Scientist: The target is the biofilm growth-associated repressor from Rhodobacterales: MAKNAENAAAYLKTLAHSGRLMILCHIGSGEKSVSELEEILDLRQAAVSQMLARLREEGLVSTRREGKTIYYSLADDNTSQVISLLYALFCGPQPE

The starting antibody Fv, numbered sequentially along each chain, is: VH: QITLKESGPTLVKPTQTLTLTCTFSGFSLSTSDRPVSWIRQPPGKALEWLALIFSENHKSNNPSLKSRLTVTKDTSKNQVVLTMTNMDPVDTATYYCARGNVGGALEYWGQGTLVTVSS VL: DIQMTQSPSSLSTSVGDRVTITCRASQGVDDELAWYQQKPGKAPKLLIYEADTLQSGVASRFSGSGSGTDFTFTISSLQPEDVATYFCQQYDFGLYTFGQGTKLEIK

This is the structural model for those sequences.
């Protein structure tokens, strides 16, 4: 029980960053490169790279190399479910 | 054990270009996804971030100095190099290199090297 | 650029007292905020990162709190060896910014 709570807390702490959440939301619909994320989010490459390094270290994203380009995707279905829930709660249709 | 050491000239004349090298031991720049930064501190004054390099294509310079700064990474020598053009006496400072943790907080620091800009 | 406004600029207090230093960012940085201790002639030492996470090997009397734009650094009971200058630093958005520093002295 305590070990599971510690793991869940670490997972949530990784998600507790608006930029990292945005990255996860965008790659949830399909893999993206650093350049694509930088364009979508209007952020510097260094910022996107730093956020992706944190997400990769925590096991939330996977990578695929194609030539000189690295593509990022969600590592597992658990992350996809959490991101879908957060999207529905905060980014879905607003109450009238 | 991770260590960083700055090297380069300690005296530079006004208008000259400063080149500083940060040499790393205990980890490999070719396999690391950690940012490396350069920071300076004029005597008795606050810390000023200069630049960072995450990978060869992912860099950032302090906007107030960006045209003067170039940061590069030489993974074969395990080094990060800072070049700063058109040095002026106001650039006299201790220059540090530092490696961030995965989030970017500056976890490991070199001992620093004082660079004096004077005629 | 994100500016970091640190206060107070200097502080003189007694051993055993609680010390509080604040740092305000000009725009939100989530929890990407670090605190450093610097003693004369030495490189800065990381104490706290992600606003409230204590760096390994750092004494438990040091703590941090806050998110977004307002951050607080606390020494619960000041010790003689804590005399130093303390800096906050944001490391969000790929552009790092330091606060101006707080010089801490003992009366």
């Amino acid at each position: 029980m305590a070990k599971n709570a510690e793991n869940a807390a670490a997972y949530l702490k990784t998600l507790a960053h608006s930029g990292r959440l945005m990255i996860l939301c965008h790659i949830g619909s399909g893999e993206k490169s650093v350049s694509e994320l930088e364009e979508i989010l209007d952020l510097r490459q260094a910022a996107v790279s730093q956020m992706l390094a944190r997400l990769r270290e925590e096991g939330l994203v996977s990578t695929r190399r194609e030539g000189k380009t690295i593509y990022y995707s969600l590592a597992d279905d658990n992350t996809s479910q959490v991101i879908s829930l957060l999207y529905a709660l905060f980014c879905g249709p607003q109450p009238e | 054990q991770i260590t960083l050491k700055e090297s380069g000239p300690t005296l530079v004349k006004p208008t000259q270009t400063l080149t500083l090298t940060c040499t790393f031991s205990g980890f490999s720049l070719s396999t690391s996804d950690r940012p490396v930064s350069w920071i300076r501190q004029p005597p008795g004054k606050a810390l000023e971030w200069l630049a960072l390099i995450f990978s060869e294509n992912h860099k950032s310079n302090n906007p107030s100095l960006k045209s003067r700064l170039t940061v590069t990474k030489d993974t074969s020598k395990n080094q990060v190099v800072l070049t700063m053009t058109n040095m002026d006496p106001v650039d006299t400072a201790t220059y540090y290199c530092a490696r961030g943790n995965v989030g970017g907080a500056l976890e490991y620091w070199g001992q620093g090297t004082l660079v004096t800009v004077s005629s | 650029d994100i500016q970091m406004t640190q206060s107070p600029s200097s502080l003189s207090t007694s051993v055993g007292d609680r010390v509080t230093i604040t740092c305000r960012a000009s725009q939100g940085v989530d929890d990407e905020l670090a605190w450093y201790q610097q003693k004369p002639g030495k490189a800065p030492k990381l104490l706290i990162y992600e606003a409230d996470t204590l760096q390994s090997g750092v004494a438990s009397r040091f703590s941090g709190s806050g998110s977004g734009t307002d951050f607080t650094f606390t020494i619960s009971s000041l010790q003689p060896e804590d005399v130093a200058t303390y800096f906050c630093q944001q490391y969000d958005f790929g552009l790092y910014t330091f606060g101006q520093g707080t010089k801490l002295e003992i009366k």

Colleague: All structures and binding outcomes here are computational estimates, not measurements.

Scientist: Is VH Gly104→Ser enhancing, neutral or detrimental for affinity?

Colleague: Detrimental, by prediction. This CDR-H3 glycine only grazes target Gln50, and the serine mutant cannot be placed reliably on the target. The loop may need glycine's small size or flexibility, so the parent sequence stays.

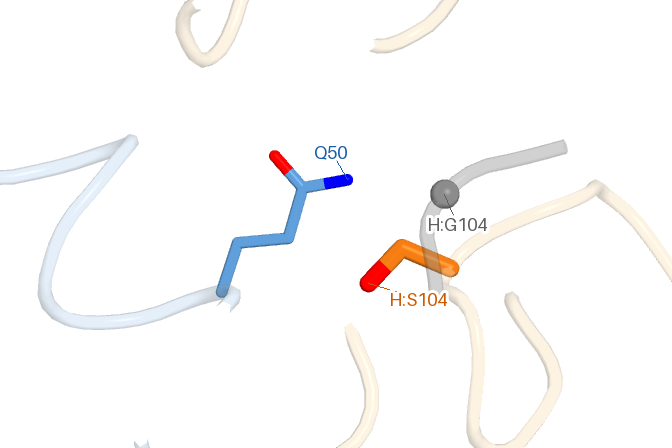
VH Gly104→Ser is shown beside target Gln50, with the old residue gray, the new one orange and the target blue. Here and below, any dashes link polar atoms that lie close in one sampled model; a bond that most other predictions lack is treated as absent in the text.

Scientist: VH Val102→Tyr with VL Phe93→Ile: good idea or bad idea for binding?

Colleague: Neither, really. Predicted binding holds steady, and neither edit is kept. VH Val102 rests against Ala53, Arg54 and Glu57 on a target helix, and tyrosine retains the latter two. VL Phe93 skims target Leu43, Arg44 and Ala47, while isoleucine skims only Ala47. VL Glu32 gains a salt bridge to target Arg54, perhaps offsetting the losses.

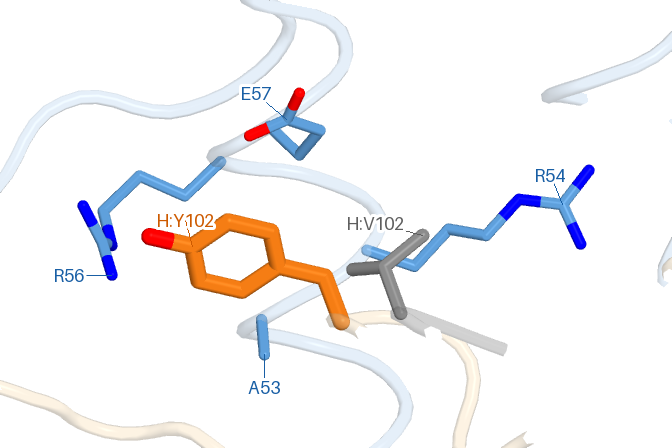
VH Val102→Tyr is shown with target Ala53, Arg54, Arg56 and Glu57.

Scientist: Is VL Tyr91→Ser with VL Phe93→Asp predicted to improve on the parent sequence?

Colleague: Yes, an improvement, and both CDR-L3 edits carry forward. VL residue 91 hydrogen-bonds to target Gln50 through its backbone, with or without the ring. VL Asp93 only brushes target Arg44 and Ala47, but its negative charge may suit the arginine. Salt bridges are lost from VH Asp33 to target Arg56 and from VL Glu50 and Asp52 to target Lys13, so the contacts don't readily explain the gain, and neither edit can be credited alone.

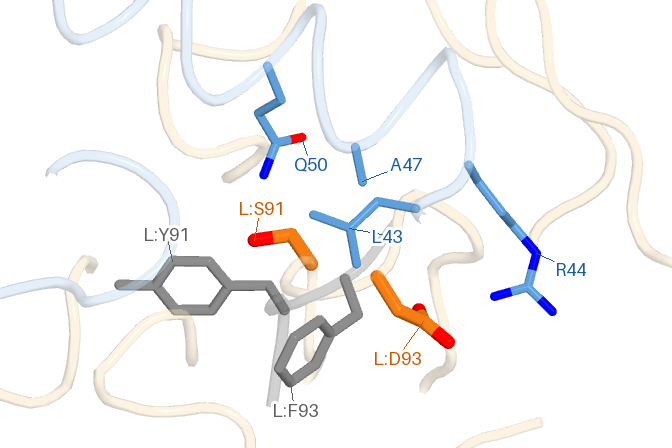
VL Tyr91→Ser and Phe93→Asp are shown with target Leu43, Arg44, Ala47 and Gln50.

Scientist: Tag the mutant with VH Ser60→Glu and VL Ser91→Asn: better, worse or tie.

Colleague: A computed tie, so neither is adopted. VH Ser60 hardly meets target Ala46, whereas glutamate lies against it and forms a salt bridge with target Arg44. VL Asn91 still hydrogen-bonds to target Gln50. VH Asp33 regains target Arg56, among other new contacts, but VH Gly103 loses its backbone bond to target Gln50.

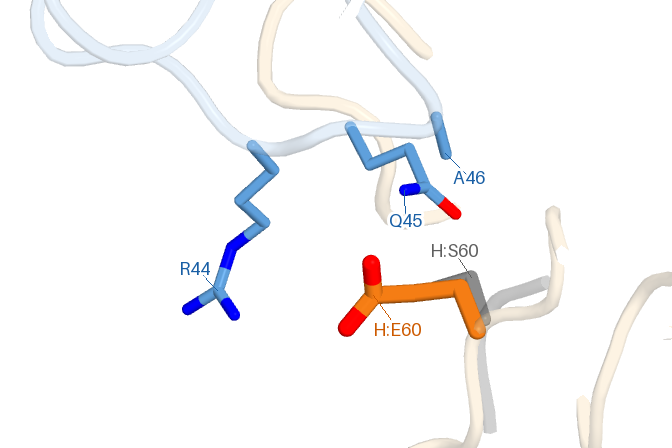
VH Ser60→Glu is shown with target Arg44, Gln45 and Ala46.

Scientist: How would you classify the effect of VL Glu50→Trp on affinity?

Colleague: Neutral in the model, and glutamate stays. This CDR-L2 position exchanges a salt bridge with target Arg54 for packing against it, plausibly an even trade, since aromatic rings pair well with arginine. VL Asp93 gains a backbone hydrogen bond to target Arg44, while VH Gly103 loses its bond to target Gln50.

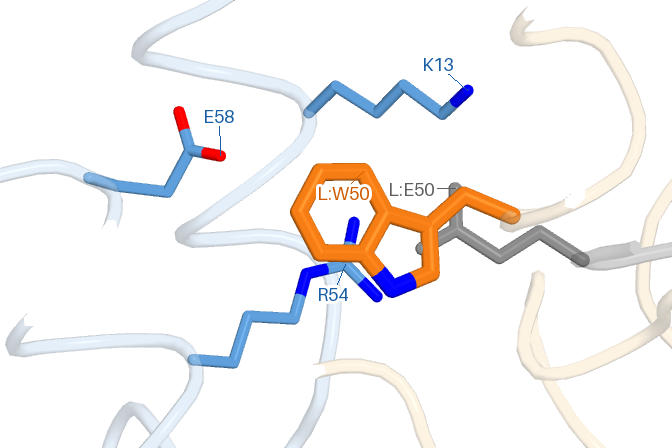
VL Glu50→Trp is shown with target Lys13, Arg54 and Glu58.

Scientist: Is VL Gly94→Leu a good idea or a bad one?

Colleague: A bad one; predicted binding drops sharply, and the edit is discarded. The glycine lightly touches Ala46 and Ala47 on a target helix, and leucine yields no trustworthy complex. There is probably too little room for a branched side chain.

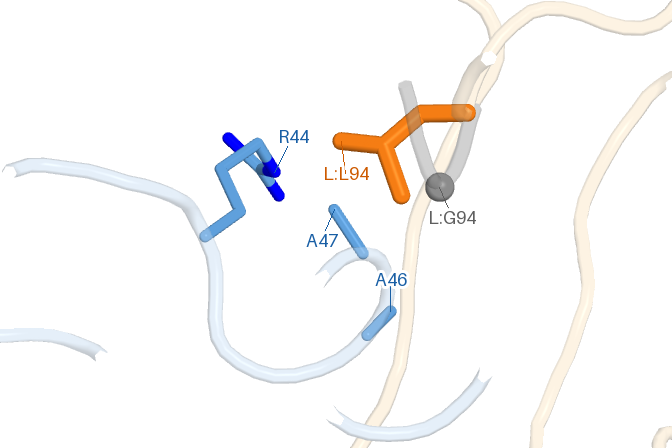
VL Gly94→Leu is shown with target Arg44, Ala46 and Ala47.

Scientist: Would VH Gly103→Pro with VL Glu50→Leu be an improvement?

Colleague: No, a large predicted step backward, so both are dropped. In the parent sequence, the VH Gly103 backbone bonds to target Gln50 and VL Glu50 pairs with target Arg54. The mutant has no dependable placement. Proline restricts the backbone and leucine removes a charge, so either or both could be responsible.

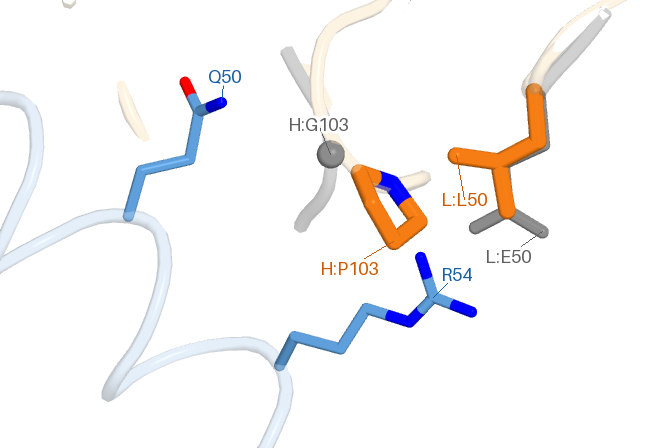
VH Gly103→Pro and VL Glu50→Leu are overlaid on the parent sequence's pose, beside target Gln50 and Arg54.

Scientist: Better, worse or tie for VH Gly103→Glu?

Colleague: A predicted tie, leaving the parent sequence unchanged. The backbone bond to target Gln50 gives way to packing against target Arg54. The new carboxylate also lies near target Glu58, where repulsion may cancel any benefit.

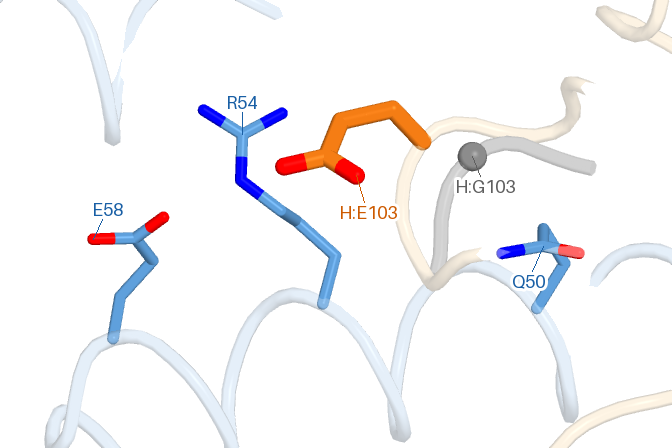
VH Gly103→Glu is shown with target Gln50, Arg54 and Glu58.

Scientist: Classify VH Phe54→Ile with VL Tyr96→Trp: enhancing, neutral or detrimental?

Colleague: Detrimental to computed affinity, and neither is retained. In CDR-H2, VH Phe54 covers target Ala46, Ser49 and Gln50, and isoleucine loses Ala46. VL Trp96 hydrogen-bonds to target Gln50, as tyrosine does, and also presses against it, while VH Asp33 gains contact with target Ala53. Losing the flat phenyl ring may be the cost, but the two edits aren't separated.

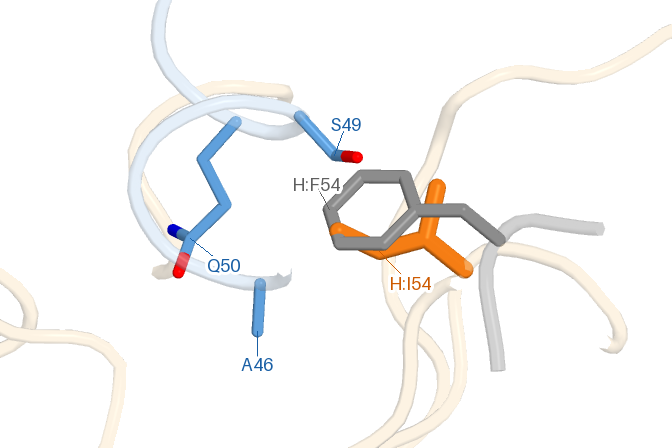
VH Phe54→Ile is shown with target Ala46, Ser49 and Gln50.

Scientist: VH Val102→Ala plus VL Asp30→Glu: good idea or bad?

Colleague: Good idea; expected affinity rises, and both join the parent sequence. Alanine keeps valine's contacts with target Ala53, Arg54 and Glu57. In CDR-L1, VL Glu30 still leans on target His17, but its hydrogen bonding shifts from that histidine to the side chain and backbone of target Ser18. Target Lys13 regains salt bridges with VL Glu50 and Asp52 and a hydrogen bond with VL Thr53. These polar contacts may explain the gain, though each edit's share is unknown.

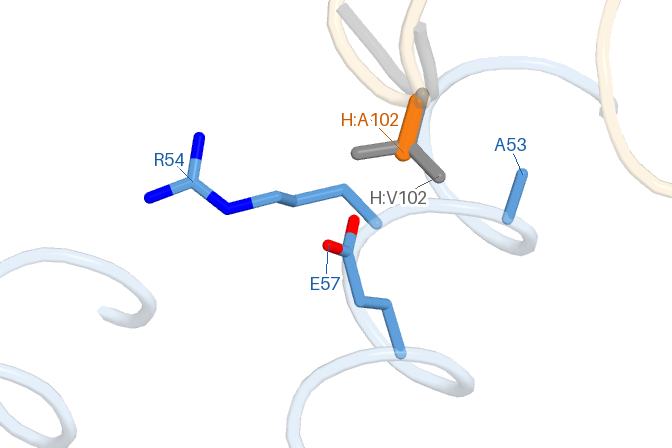
VH Val102→Ala is shown with target Ala53, Arg54 and Glu57.

Scientist: Does VH Gly103→Ala improve on that parent sequence?

Colleague: Yes, it is a predicted improvement and is kept. Alanine gives up the backbone bond to target Gln50 and only grazes that residue and target Arg54. VL Glu32 gains a hydrogen bond to target His17, but other contacts go, including the VL Glu50 bridge to target Lys13. The contacts don't account for the result; perhaps the methyl group steadies the loop.

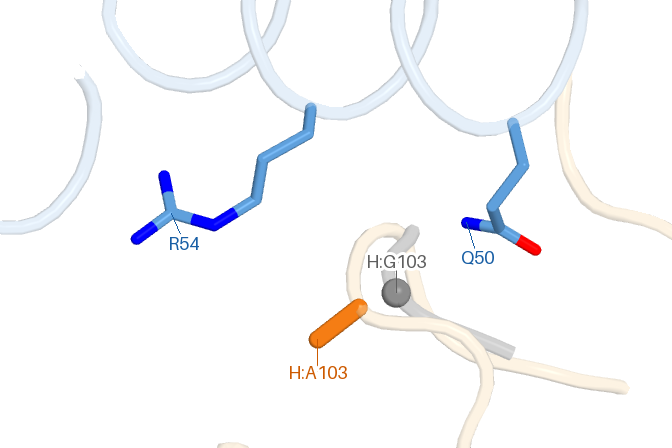
VH Gly103→Ala is shown with target Gln50 and Arg54.

Scientist: Tag VL Gly94→Trp as better, worse or tie.

Colleague: Far worse in the prediction, so glycine remains. Where glycine just reaches target Ala46 and Ala47, tryptophan leaves no credible bound arrangement. As with leucine, crowding against the helix is a likely cause.

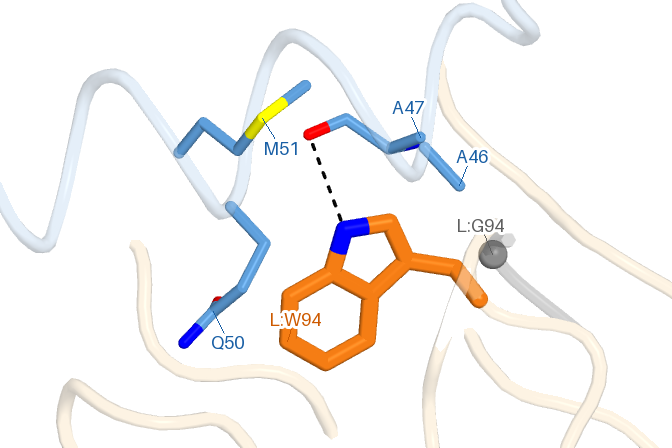
VL Gly94→Trp is shown with target Ala46, Ala47, Gln50 and Met51.

Scientist: Which class does VH Lys59→Tyr fall into?

Colleague: Neutral for modelled affinity, and it isn't taken up. Both side chains make only glancing contact with target Ala46, which suggests the position is too peripheral for this change to matter.

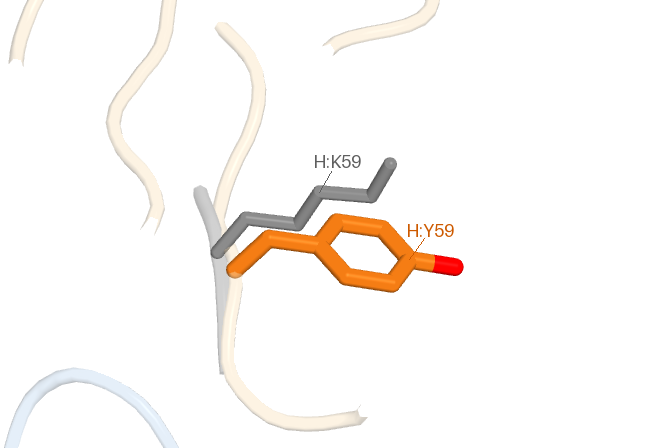
VH Lys59→Tyr is shown with no target residue near enough to draw.

Scientist: And VL Glu32→Asp, good or bad for binding?

Colleague: Good; predicted affinity rises, and the edit carries forward. Glutamate both hydrogen-bonds to target His17 and sits against it, while aspartate keeps just the bond. A shorter acid may make that bond with less strain or less loss of freedom, though the contacts alone don't show why.

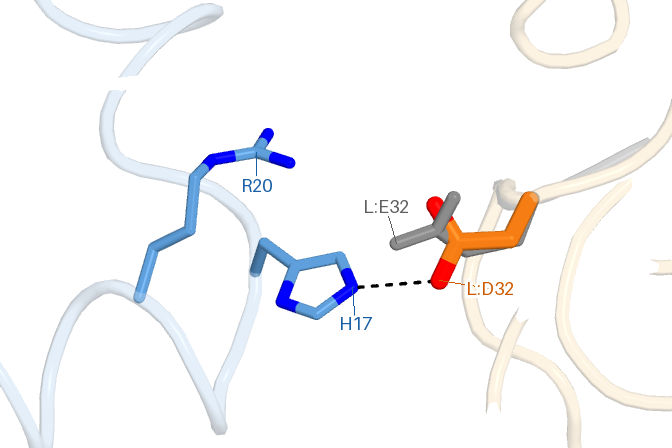
VL Glu32→Asp is shown with target His17 and Arg20.

Scientist: On this parent sequence, is VH Gly104→Ser an improvement?

Colleague: No, a computed step backward, and it is set aside. Serine turns glycine's faint contact with target Gln50 into packing and a hydrogen bond. However, VL Ser91 loses its backbone bond to that glutamine, and VH Ala102 loses contact with target Ala53. The new bond seems to come at its neighbors' expense.

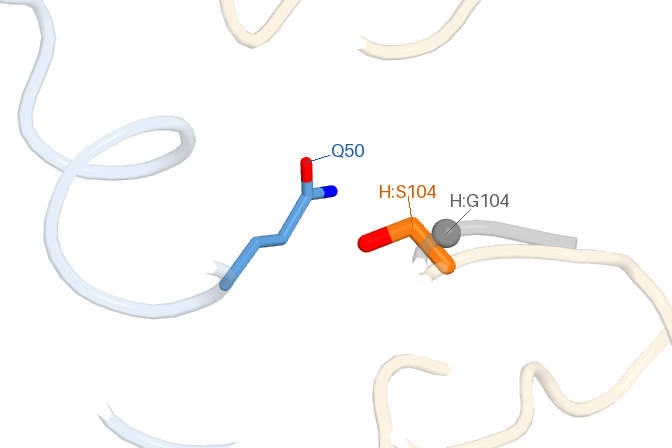
VH Gly104→Ser is shown with target Gln50.

Scientist: Which tag fits VL Gly94→Pro: better, worse or tie?

Colleague: Worse, as modelled, so it isn't kept. Proline sits more snugly than glycine on target Ala46 and Ala47, and VL Tyr96 gains packing against target Gln50. But VL Asp93 loses its backbone bond to target Arg44, suggesting that the rigid ring distorts the loop.

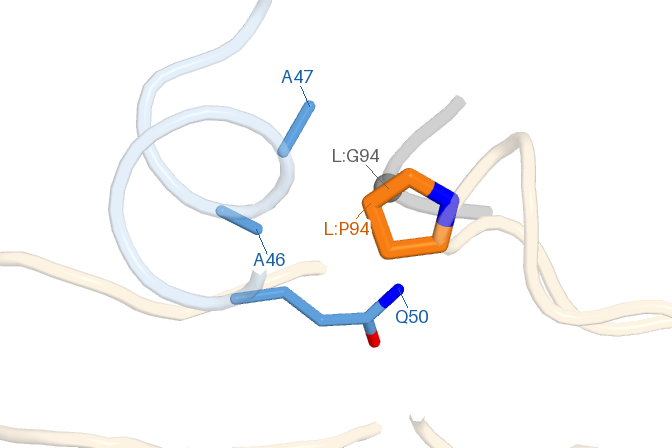
VL Gly94→Pro is shown with target Ala46, Ala47 and Gln50.

Scientist: Which design comes out best overall?

Colleague: The one carrying VH Val102→Ala and Gly103→Ala with VL Asp30→Glu, Glu32→Asp, Tyr91→Ser and Phe93→Asp. Its interface is modelled with confidence, and it is predicted to bind far better than the start.

Its sequence is: VH: QITLKESGPTLVKPTQTLTLTCTFSGFSLSTSDRPVSWIRQPPGKALEWLALIFSENHKSNNPSLKSRLTVTKDTSKNQVVLTMTNMDPVDTATYYCARGNAAGALEYWGQGTLVTVSS VL: DIQMTQSPSSLSTSVGDRVTITCRASQGVEDDLAWYQQKPGKAPKLLIYEADTLQSGVASRFSGSGSGTDFTFTISSLQPEDVATYFCQQSDDGLYTFGQGTKLEIK

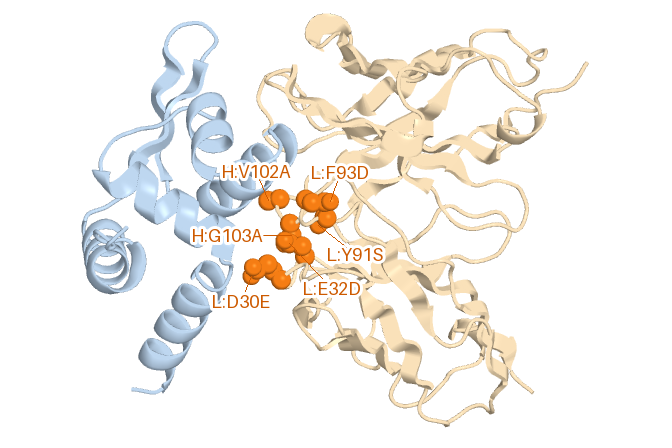
The whole final complex is shown with the target pale blue, the binder pale orange and side chains that differ from the start as orange spheres.

Scientist: So what does this target want from a binder?

Colleague: The predictions favor complementary charges: VL Asp52, Glu50 and Asp93 face target Lys13, Arg54 and Arg44, respectively, while VH Asp33 and Arg34 face target Arg56 and Glu57. Not every pair is essential, since tryptophan ties at VL 50. Acids also suit target His17 and Ser18, which meet VL Asp32 and Glu30.

Target Gln50 takes hydrogen bonds from VL Tyr96 and the VL Ser91 backbone. Beside them, the rings of VH Phe54 and His58 cover the target helix around Ser49, and VL Leu95 lies against target Arg44.

Where the loops approach that helix, the predictions favor small residues: alanine at VH 102 and 103, and glycine at VH 104 and VL 94. They argue against bulk or proline at VL 94 and serine at VH 104, even where these add contacts. Proline at VH 103 and loss of the VH Phe54 ring also warrant caution, though that evidence comes only from paired edits.